# A minibinder on the helical face of a response regulator

The surface we are looking at belongs to a two-component response regulator protein from Pirellulaceae. Its helices present a patch of aliphatic and aromatic side chains, bordered by polar loops and positively charged residues. A minibinder of 79 residues covered it, mainly with the first two of its three helices.

Here is the target: MQSLHVLVIEDDVDFANTLEMTLRASHHHVTVTHNWLSVMAKLRTDDFDLIVADVETPTGNGLTALEFLNQDDAVAKIEKVFVTGRDDAETMRRCREMNAAYLHKTPRVFAELDEFVRSICNTPARVHA

And here is the starting binder: SSAEELRREAKQLRYLALGQRHDARGMGRHPDWKQEFAEVIQFFEDFIAETRFPALRRAAERLLRRLKADEAAAYEANR

Folding the sequences together gives this model.
Amino acid sequence: MQSLHVLVIEDDVDFANTLEMTLRASHHHVTVTHNWLSVMAKLRTDDFDLIVADVETPTGNGLTALEFLNQDDAVAKIEKVFVTGRDDAETMRRCREMNAAYLHKTPRVFAELDEFVRSICNTPARVHA
Amino acid sequence: SSAEELRREAKQLRYLALGQRHDARGMGRHPDWKQEFAEVIQFFEDFIAETRFPALRRAAERLLRRLKADEAAAYEANR
């Protein structure tokens, strides 16, 4: 199985730790951040295959943050999945417009994330993007 | 164009300002807060060094000073 470099942005430290452990158990490299300042810093210095992001952050809507960051083509090419408690149609629509996957925060979300990441690893055109 | 570059950098600076205002005070509670501050401070320093726009450089320098004050407060709180 190919290993991905994953950037996690989640302000809830315990939830972020669980996301990290889930991904590391599948042998991915994980960088955890808790705010968008740290995301911007990491994106400047490191390369990532996947961003795992919450929509609800202390600075507002994580969709808005990534919509801005995607103006940089290098960031736009990174695969994205939103893991969020939001389930309204507008949130889902904005994820689709960004070509980002959407996972609702339920007890099954960690298994669903692992399944999604495996699907990325099995798609040759995306593995090295 | 220079106008497009300015607009892009100004938007980036706006996110840096929002982050300094709203995120930096909480960073001292994160397990890796020392490294987190070091990396974010380096990002501001790189922006300052690389921008061609003096007005953006001056604004970023002001934000960096405030961020360093947030770092100092984090050291005090974790003493």

Each mutant was made from the running best, the best design up to that point. All structures and shifts in binding came from computation, and none was measured.

## The first helix and its neighbours

We begin with L16M, in the binder's first helix, where Leu16 rested against the target's Met40. The prediction: probably a much better binder, and the change was kept. Met16 only grazed the target's Leu37 and Met40. Its flexible, unbranched chain may have fitted this hydrophobic spot more easily, though such light contact hardly explained so large a gain.

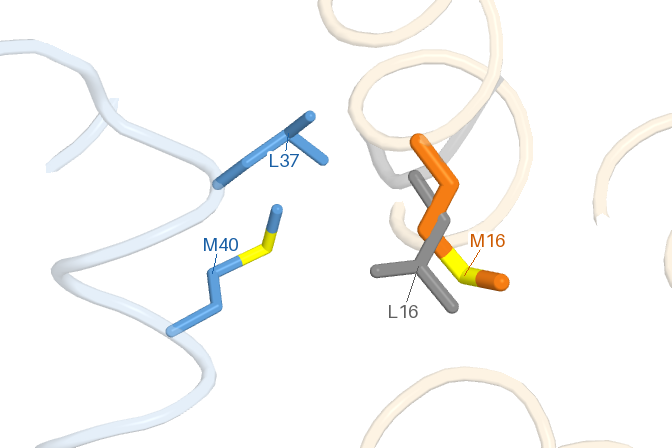
L16M, with the old side chain in gray, the new one in orange, and the target's Leu37 and Met40 in blue. Only one of the repeated predictions is pictured each time, with dashes for its possible hydrogen bonds; only those that persist from model to model count as bonds in the text.

The next mutant combined Y15G, E36W and E50N. Binder Tyr15 lay against the target's Met40, Ala65 and Phe68. In the binder's second helix, Glu36 hydrogen-bonded to target Asn35 and Ser38, and Glu50 formed a salt bridge with target Arg44. Applied to the running best, these changes were predicted to disfavor binding strongly. No reliable placement emerged. Losing the aromatic ring was a plausible cause, but the three effects could not be separated.

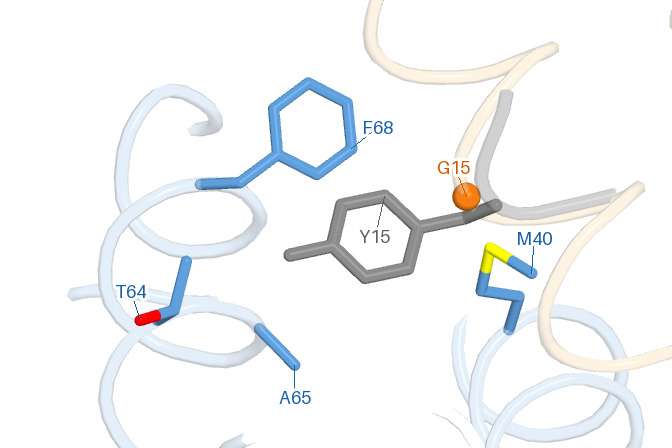
Y15G laid onto the earlier pose, beside target Met40, Thr64, Ala65 and Phe68.

E9R reversed a charge in the first helix, where binder Glu9 had no lasting contact with the target. With it swapped in, the modelled binder ended up stronger, and Arg9 was carried forward. The arginine found no steady partner either, so contacts did not explain the gain. The target sequence is acidic overall, so I would suspect longer-range electrostatics.

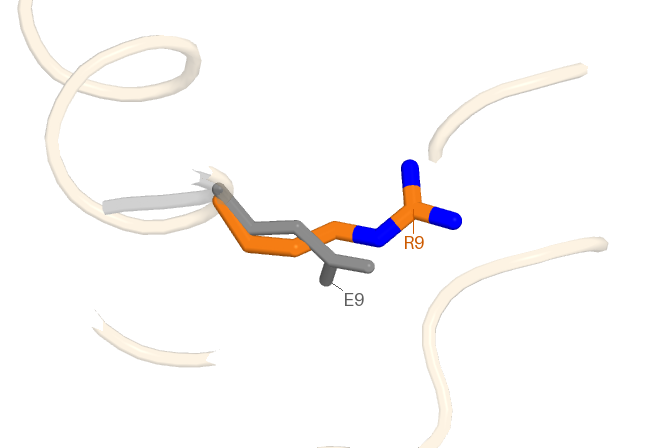
E9R, with no target residue near enough to be drawn.

Then came G19Q, further along that helix, where binder Gly19 just brushed target Leu37. The predicted outcome was a loss of affinity. Gln19 reached the target's Trp36 and Leu37 and hydrogen-bonded to its Thr59. Other contacts formed nearby, but binder Glu36 lost its hydrogen bonds to target Asn35 and Ser38. Perhaps the added bulk altered how the helices sat, at a cost the new contacts did not repay.

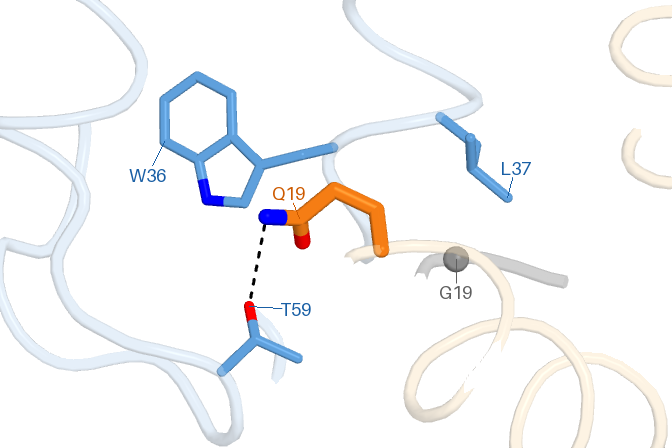
G19Q with target Trp36, Leu37 and Thr59.

## The loop and the supporting helices

M27L fell in the loop after the first helix, where binder Met27 lightly touched target Asn35 and Leu37. On the prediction, I'd call it a heavy loser for binding. Leu27 settled against target Asn35, and binder Asp23 gained contact with target Leu37. Nothing in those contacts accounted for the drop.

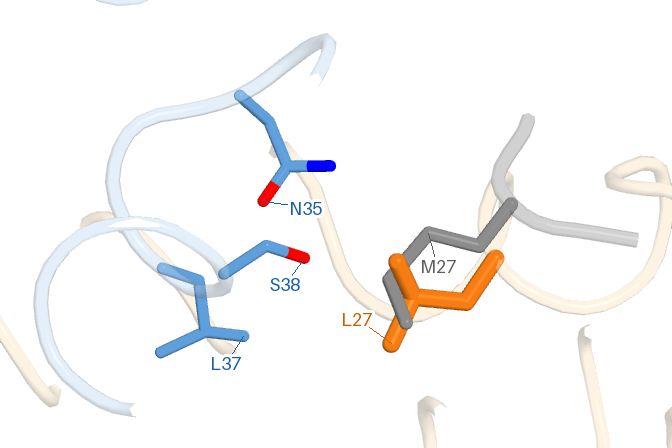
M27L beside target Asn35, Leu37 and Ser38.

R58D reversed a charge in the third helix, where binder Arg58 had no steady target partner. This mutant's affinity was estimated to be far lower than that of the running best. Asp58 also stayed off the target, while binder Asp46 gained packing against target Arg44. Extra negative charge may have been unwelcome near an acidic target, or aspartate may have weakened the helix.

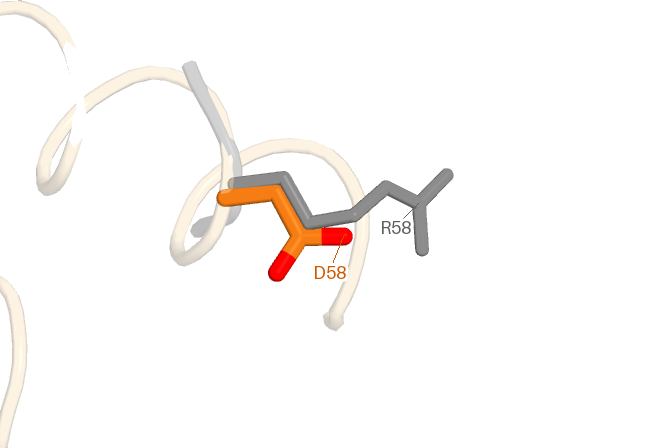
R58D, with no target residue close enough to show.

A24G removed a methyl group late in the first helix, where binder Ala24 made no persistent target contact. The computed verdict: probably a much worse binder. The mutant could not be placed with confidence. Glycine loosens helices, so the alanine may have been helping this segment hold its shape.

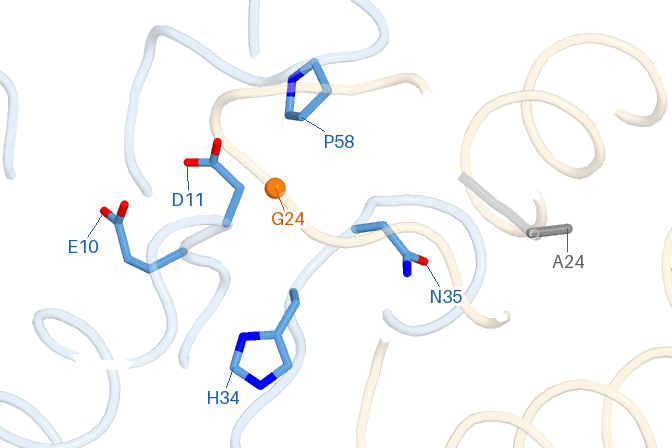
A24G laid onto the earlier pose, near target Glu10, Asp11, His34, Asn35 and Pro58.

M27I, V40L and D46Y came together. Binder Met27 skimmed target Asn35 and Leu37; in the binder's second helix, Val40 leaned on target Leu37 and Asp46 paired with target Arg44. Applied to the running best, the set sharply disfavored predicted binding. The bound arrangement became uncertain. Crowding by leucine and loss of the salt bridge were both plausible, but neither was tested alone.

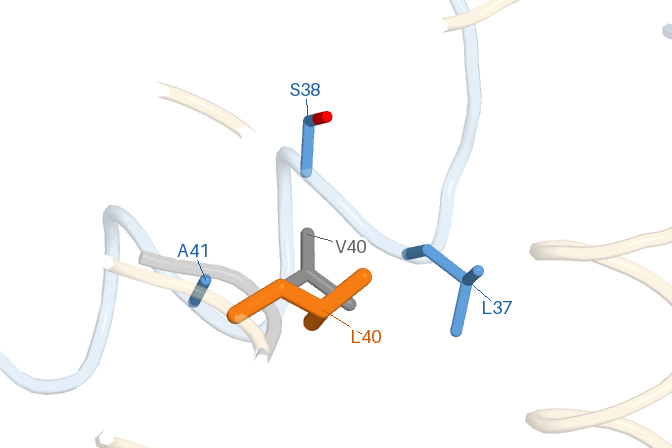
V40L laid onto the earlier pose, with target Leu37, Ser38 and Ala41.

Next were R21L, H30Y and L67V. Of these binder residues, only His30 in the loop had a steady partner, the target's His34; Arg21 sat in the first helix and Leu67 in the third. With all three swapped in, the binder ended up much weaker in the model. Tyr30 touched target Val13 as well as His34, and binder Pro31 also met that valine. The broader contact did not explain the loss, which might have arisen within the binder itself.

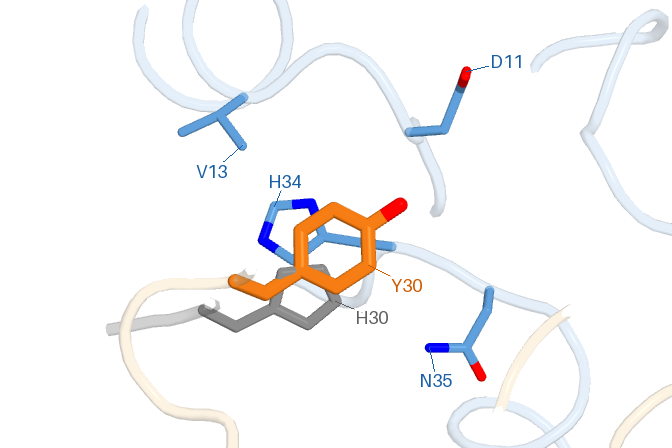
H30Y among target Asp11, Val13, His34 and Asn35.

## Across the two contact helices

Another mutant carried Q12M, E36A and E50D. Binder Gln12 touched target Phe68, binder Glu36 hydrogen-bonded to target Asn35 and Ser38, and binder Glu50 bridged to target Arg44. The predicted outcome was a large loss of affinity, with no dependable binding geometry. Alanine cannot make those hydrogen bonds, and aspartate has less reach than glutamate, but any of the three changes could have contributed.

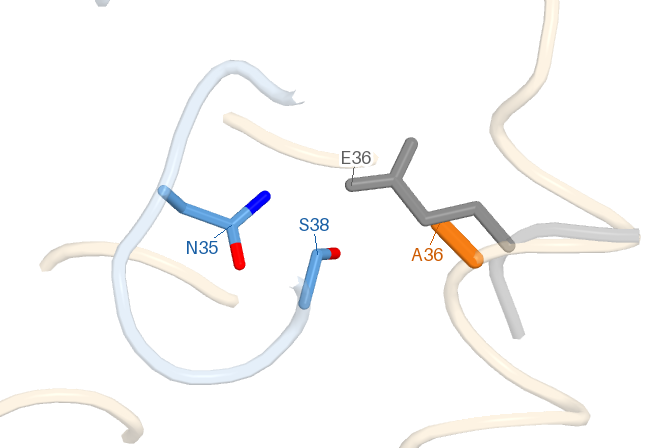
E36A with target Asn35 and Ser38.

F43N changed the middle of the second helix, where binder Phe43 spread across the target's Met40, Ala41 and Arg44. Going by the calculation, I'd call it a loser for binding by a wide margin. No convincing complex was found. A small polar amide probably could not replace a broad ring covering nonpolar side chains and the stem of an arginine.

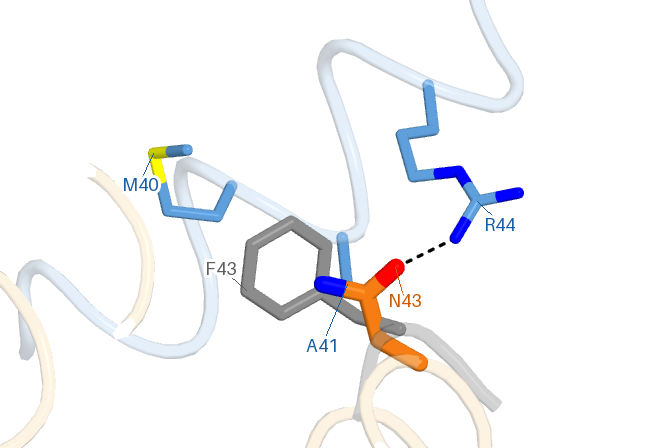
F43N facing target Met40, Ala41 and Arg44.

## Around the target's polar loops

Now consider D23N, M27L and E61R. Binder Asp23, in the first helix, rested on target Asn35, and binder Met27 grazed target Asn35 and Leu37. Glu61, in the binder's third helix, had no steady contact. This mutant's affinity was estimated to be far higher than that of the running best, and all three changes were kept.

Asn23 hydrogen-bonded to target Asn35, while Leu27 and Arg61 had no lasting partners. Binder Leu18 now met target Thr59, and binder His22 touched target His34 and hydrogen-bonded to target Asn35, although binder Glu36 lost its hydrogen bonds. The first helix seemed to engage the loops more closely. Remember that M27L alone had fared badly: either its effect depended on its companions, or they outweighed it.

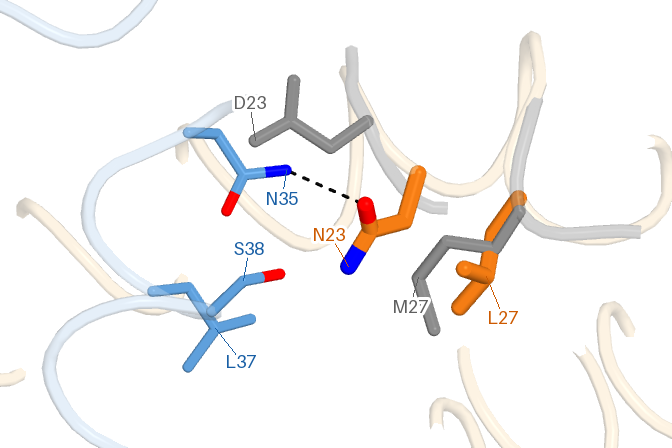
D23N and M27L near target Asn35, Leu37 and Ser38, with the old binder laid onto the new pose.

L18Q, N23S and E50D followed. Binder Leu18 lay on target Thr59, binder Asn23 bonded to target Asn35, and binder Glu50 paired with target Arg44. The model's reading: probably a far worse binder. Gln18 only brushed target Thr59 and Gly60, Ser23 lost steady contact, and Asp50 scarcely reached the arginine. The binder shifted, losing packing on target Phe68 and Trp36. Shorter or more polar side chains may have loosened several footholds at once.

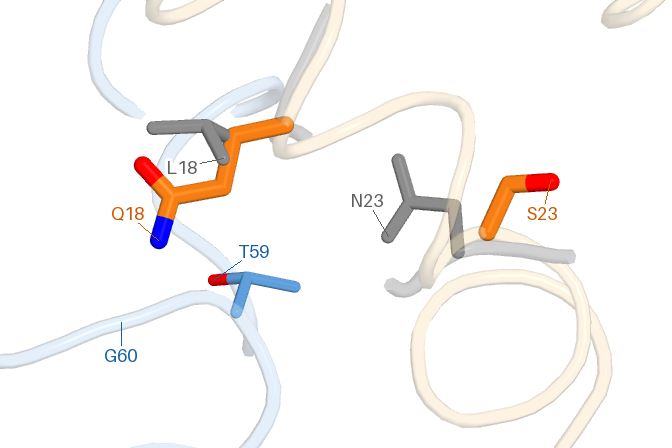
N23S and L18Q with target Thr59 and Gly60, the old binder laid onto the new pose.

## The hydrophobic patch and the helix behind the interface

Y15F removed only the hydroxyl of binder Tyr15, which by now touched the target's Trp36, Met40, Ala65 and Phe68. Applied to the running best, it was computed to disfavor binding greatly. Phe15 kept all those partners but Trp36, and binder His22 lost its hold on target His34 and Asn35. The hydroxyl may have helped position the whole helix, though no steady hydrogen bond to the target explained how.

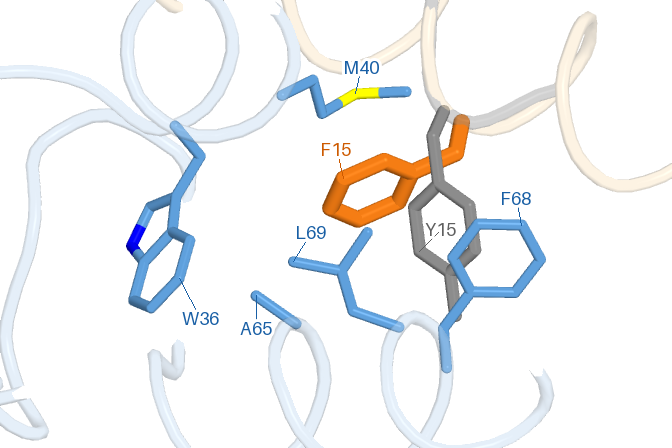
Y15F among target Trp36, Met40, Ala65, Phe68 and Leu69, with the old binder laid onto the new pose.

R61E restored the original glutamate in the third helix, where binder Arg61 had no regular target contact. With that swap, the binder ended up much weaker by prediction, and its position became uncertain. This isolated one member of the earlier trio and showed that Arg61 mattered in this design, perhaps through overall charge or the binder's own fold.

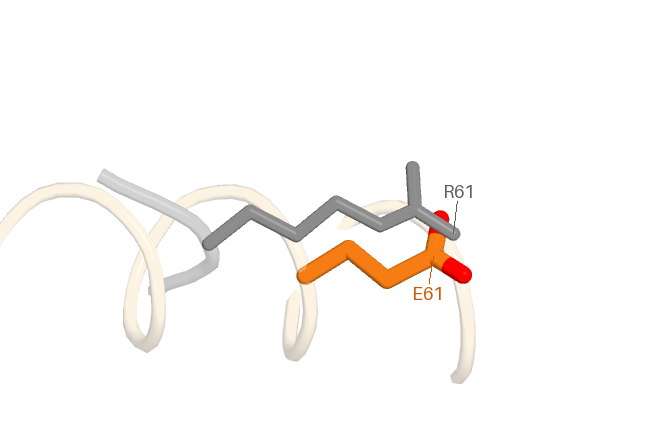
R61E, with no target residue within drawing distance.

M16L likewise restored a starting residue, at a point when binder Met16 nestled against target Leu37. The predicted outcome was a steep loss of affinity. The model offered no trustworthy placement. Methionine had now been preferred in both directions, which supported the idea that a branched leucine fitted this spot poorly.

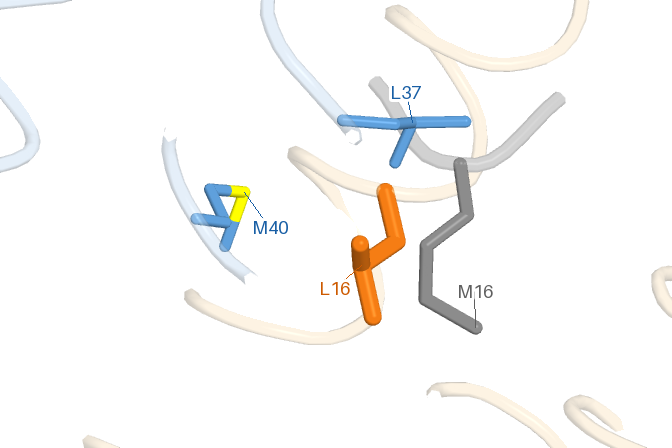
M16L beside target Leu37 and Met40.

## The edges of the patch

L6A, K11R and H22V all lay in the binder's first helix. Leu6 had no steady target contact, Lys11 lay against target Phe68, and His22 sat among the target's His34, Asn35, Pro58 and Thr59, hydrogen-bonding to the asparagine. I'd call this combination a big loser for predicted binding. No arrangement was well supported. Valine would lack histidine's reach and hydrogen bond, but the other changes could have shared the blame.

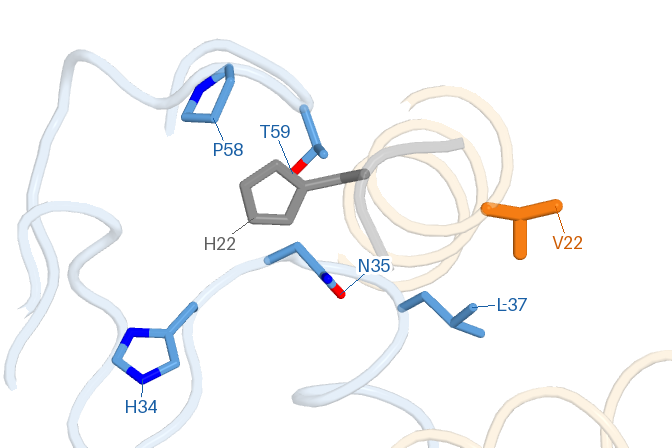
H22V laid onto the earlier pose, with target His34, Asn35, Leu37, Pro58 and Thr59.

H22R changed only that binder histidine, with its hydrogen bond and its contacts on both target loops. The mutant's affinity was estimated to be much lower than that of the running best. Arg22 still touched target Asn35 and Pro58, but lost the hydrogen bond and the contacts with target His34 and Thr59. A compact polar ring apparently suited this niche better than a long, positive side chain.

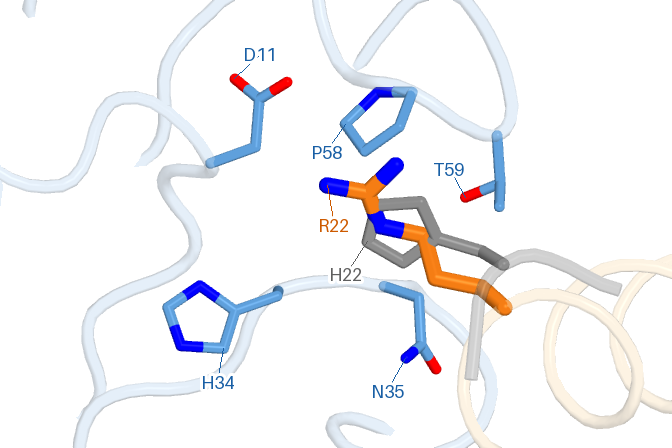
H22R among target Asp11, His34, Asn35, Pro58 and Thr59.

## The whole interface

The best design overall carried E9R, L16M, D23N, M27L and E61R. It was predicted to bind far better than the start, with a confidently modelled interface.

Here is its sequence: SSAEELRRRAKQLRYMALGQRHNARGLGRHPDWKQEFAEVIQFFEDFIAETRFPALRRAARRLLRRLKADEAAAYEANR

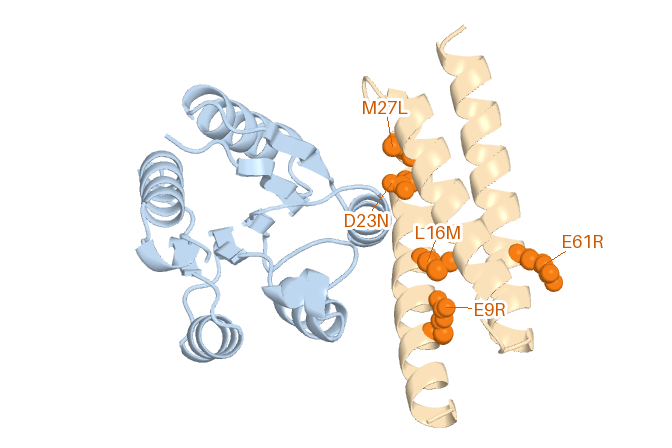
The final complex, with the target pale blue, the binder pale orange, and side chains that differ from the start as orange spheres.

So what did this target want? On its hydrophobic patch, the predictions favored tyrosine at binder position 15, against target Trp36, Met40, Ala65 and Phe68; flexible methionine at 16, against target Leu37; and phenylalanine at 43, across target Leu37, Met40, Ala41 and Arg44. Binder Val40 and Phe44 also covered target Leu37, while binder Arg8, Lys11 and Gln12 flanked target Phe68, though none of these was tested alone.

At the target's loops, the predictions favored histidine at binder position 22, hydrogen-bonded to target Asn35, accompanied by binder Leu18 and Asn23. At the charged border, binder Glu39 paired with target Lys42, and binder Asp46 and Glu50 with target Arg44. Apart from the histidine, the case for these residues rested on modelled contacts or combined changes.

Away from the interface, the predictions favored arginine over an acidic residue at binder positions 9, 58 and 61. They argued against replacing the binder's Gly19 with bulkier glutamine, putting glycine at 24, removing the hydroxyl at 15, or giving up the rings at 22 and 43. Extra contacts alone did not ensure better predicted binding.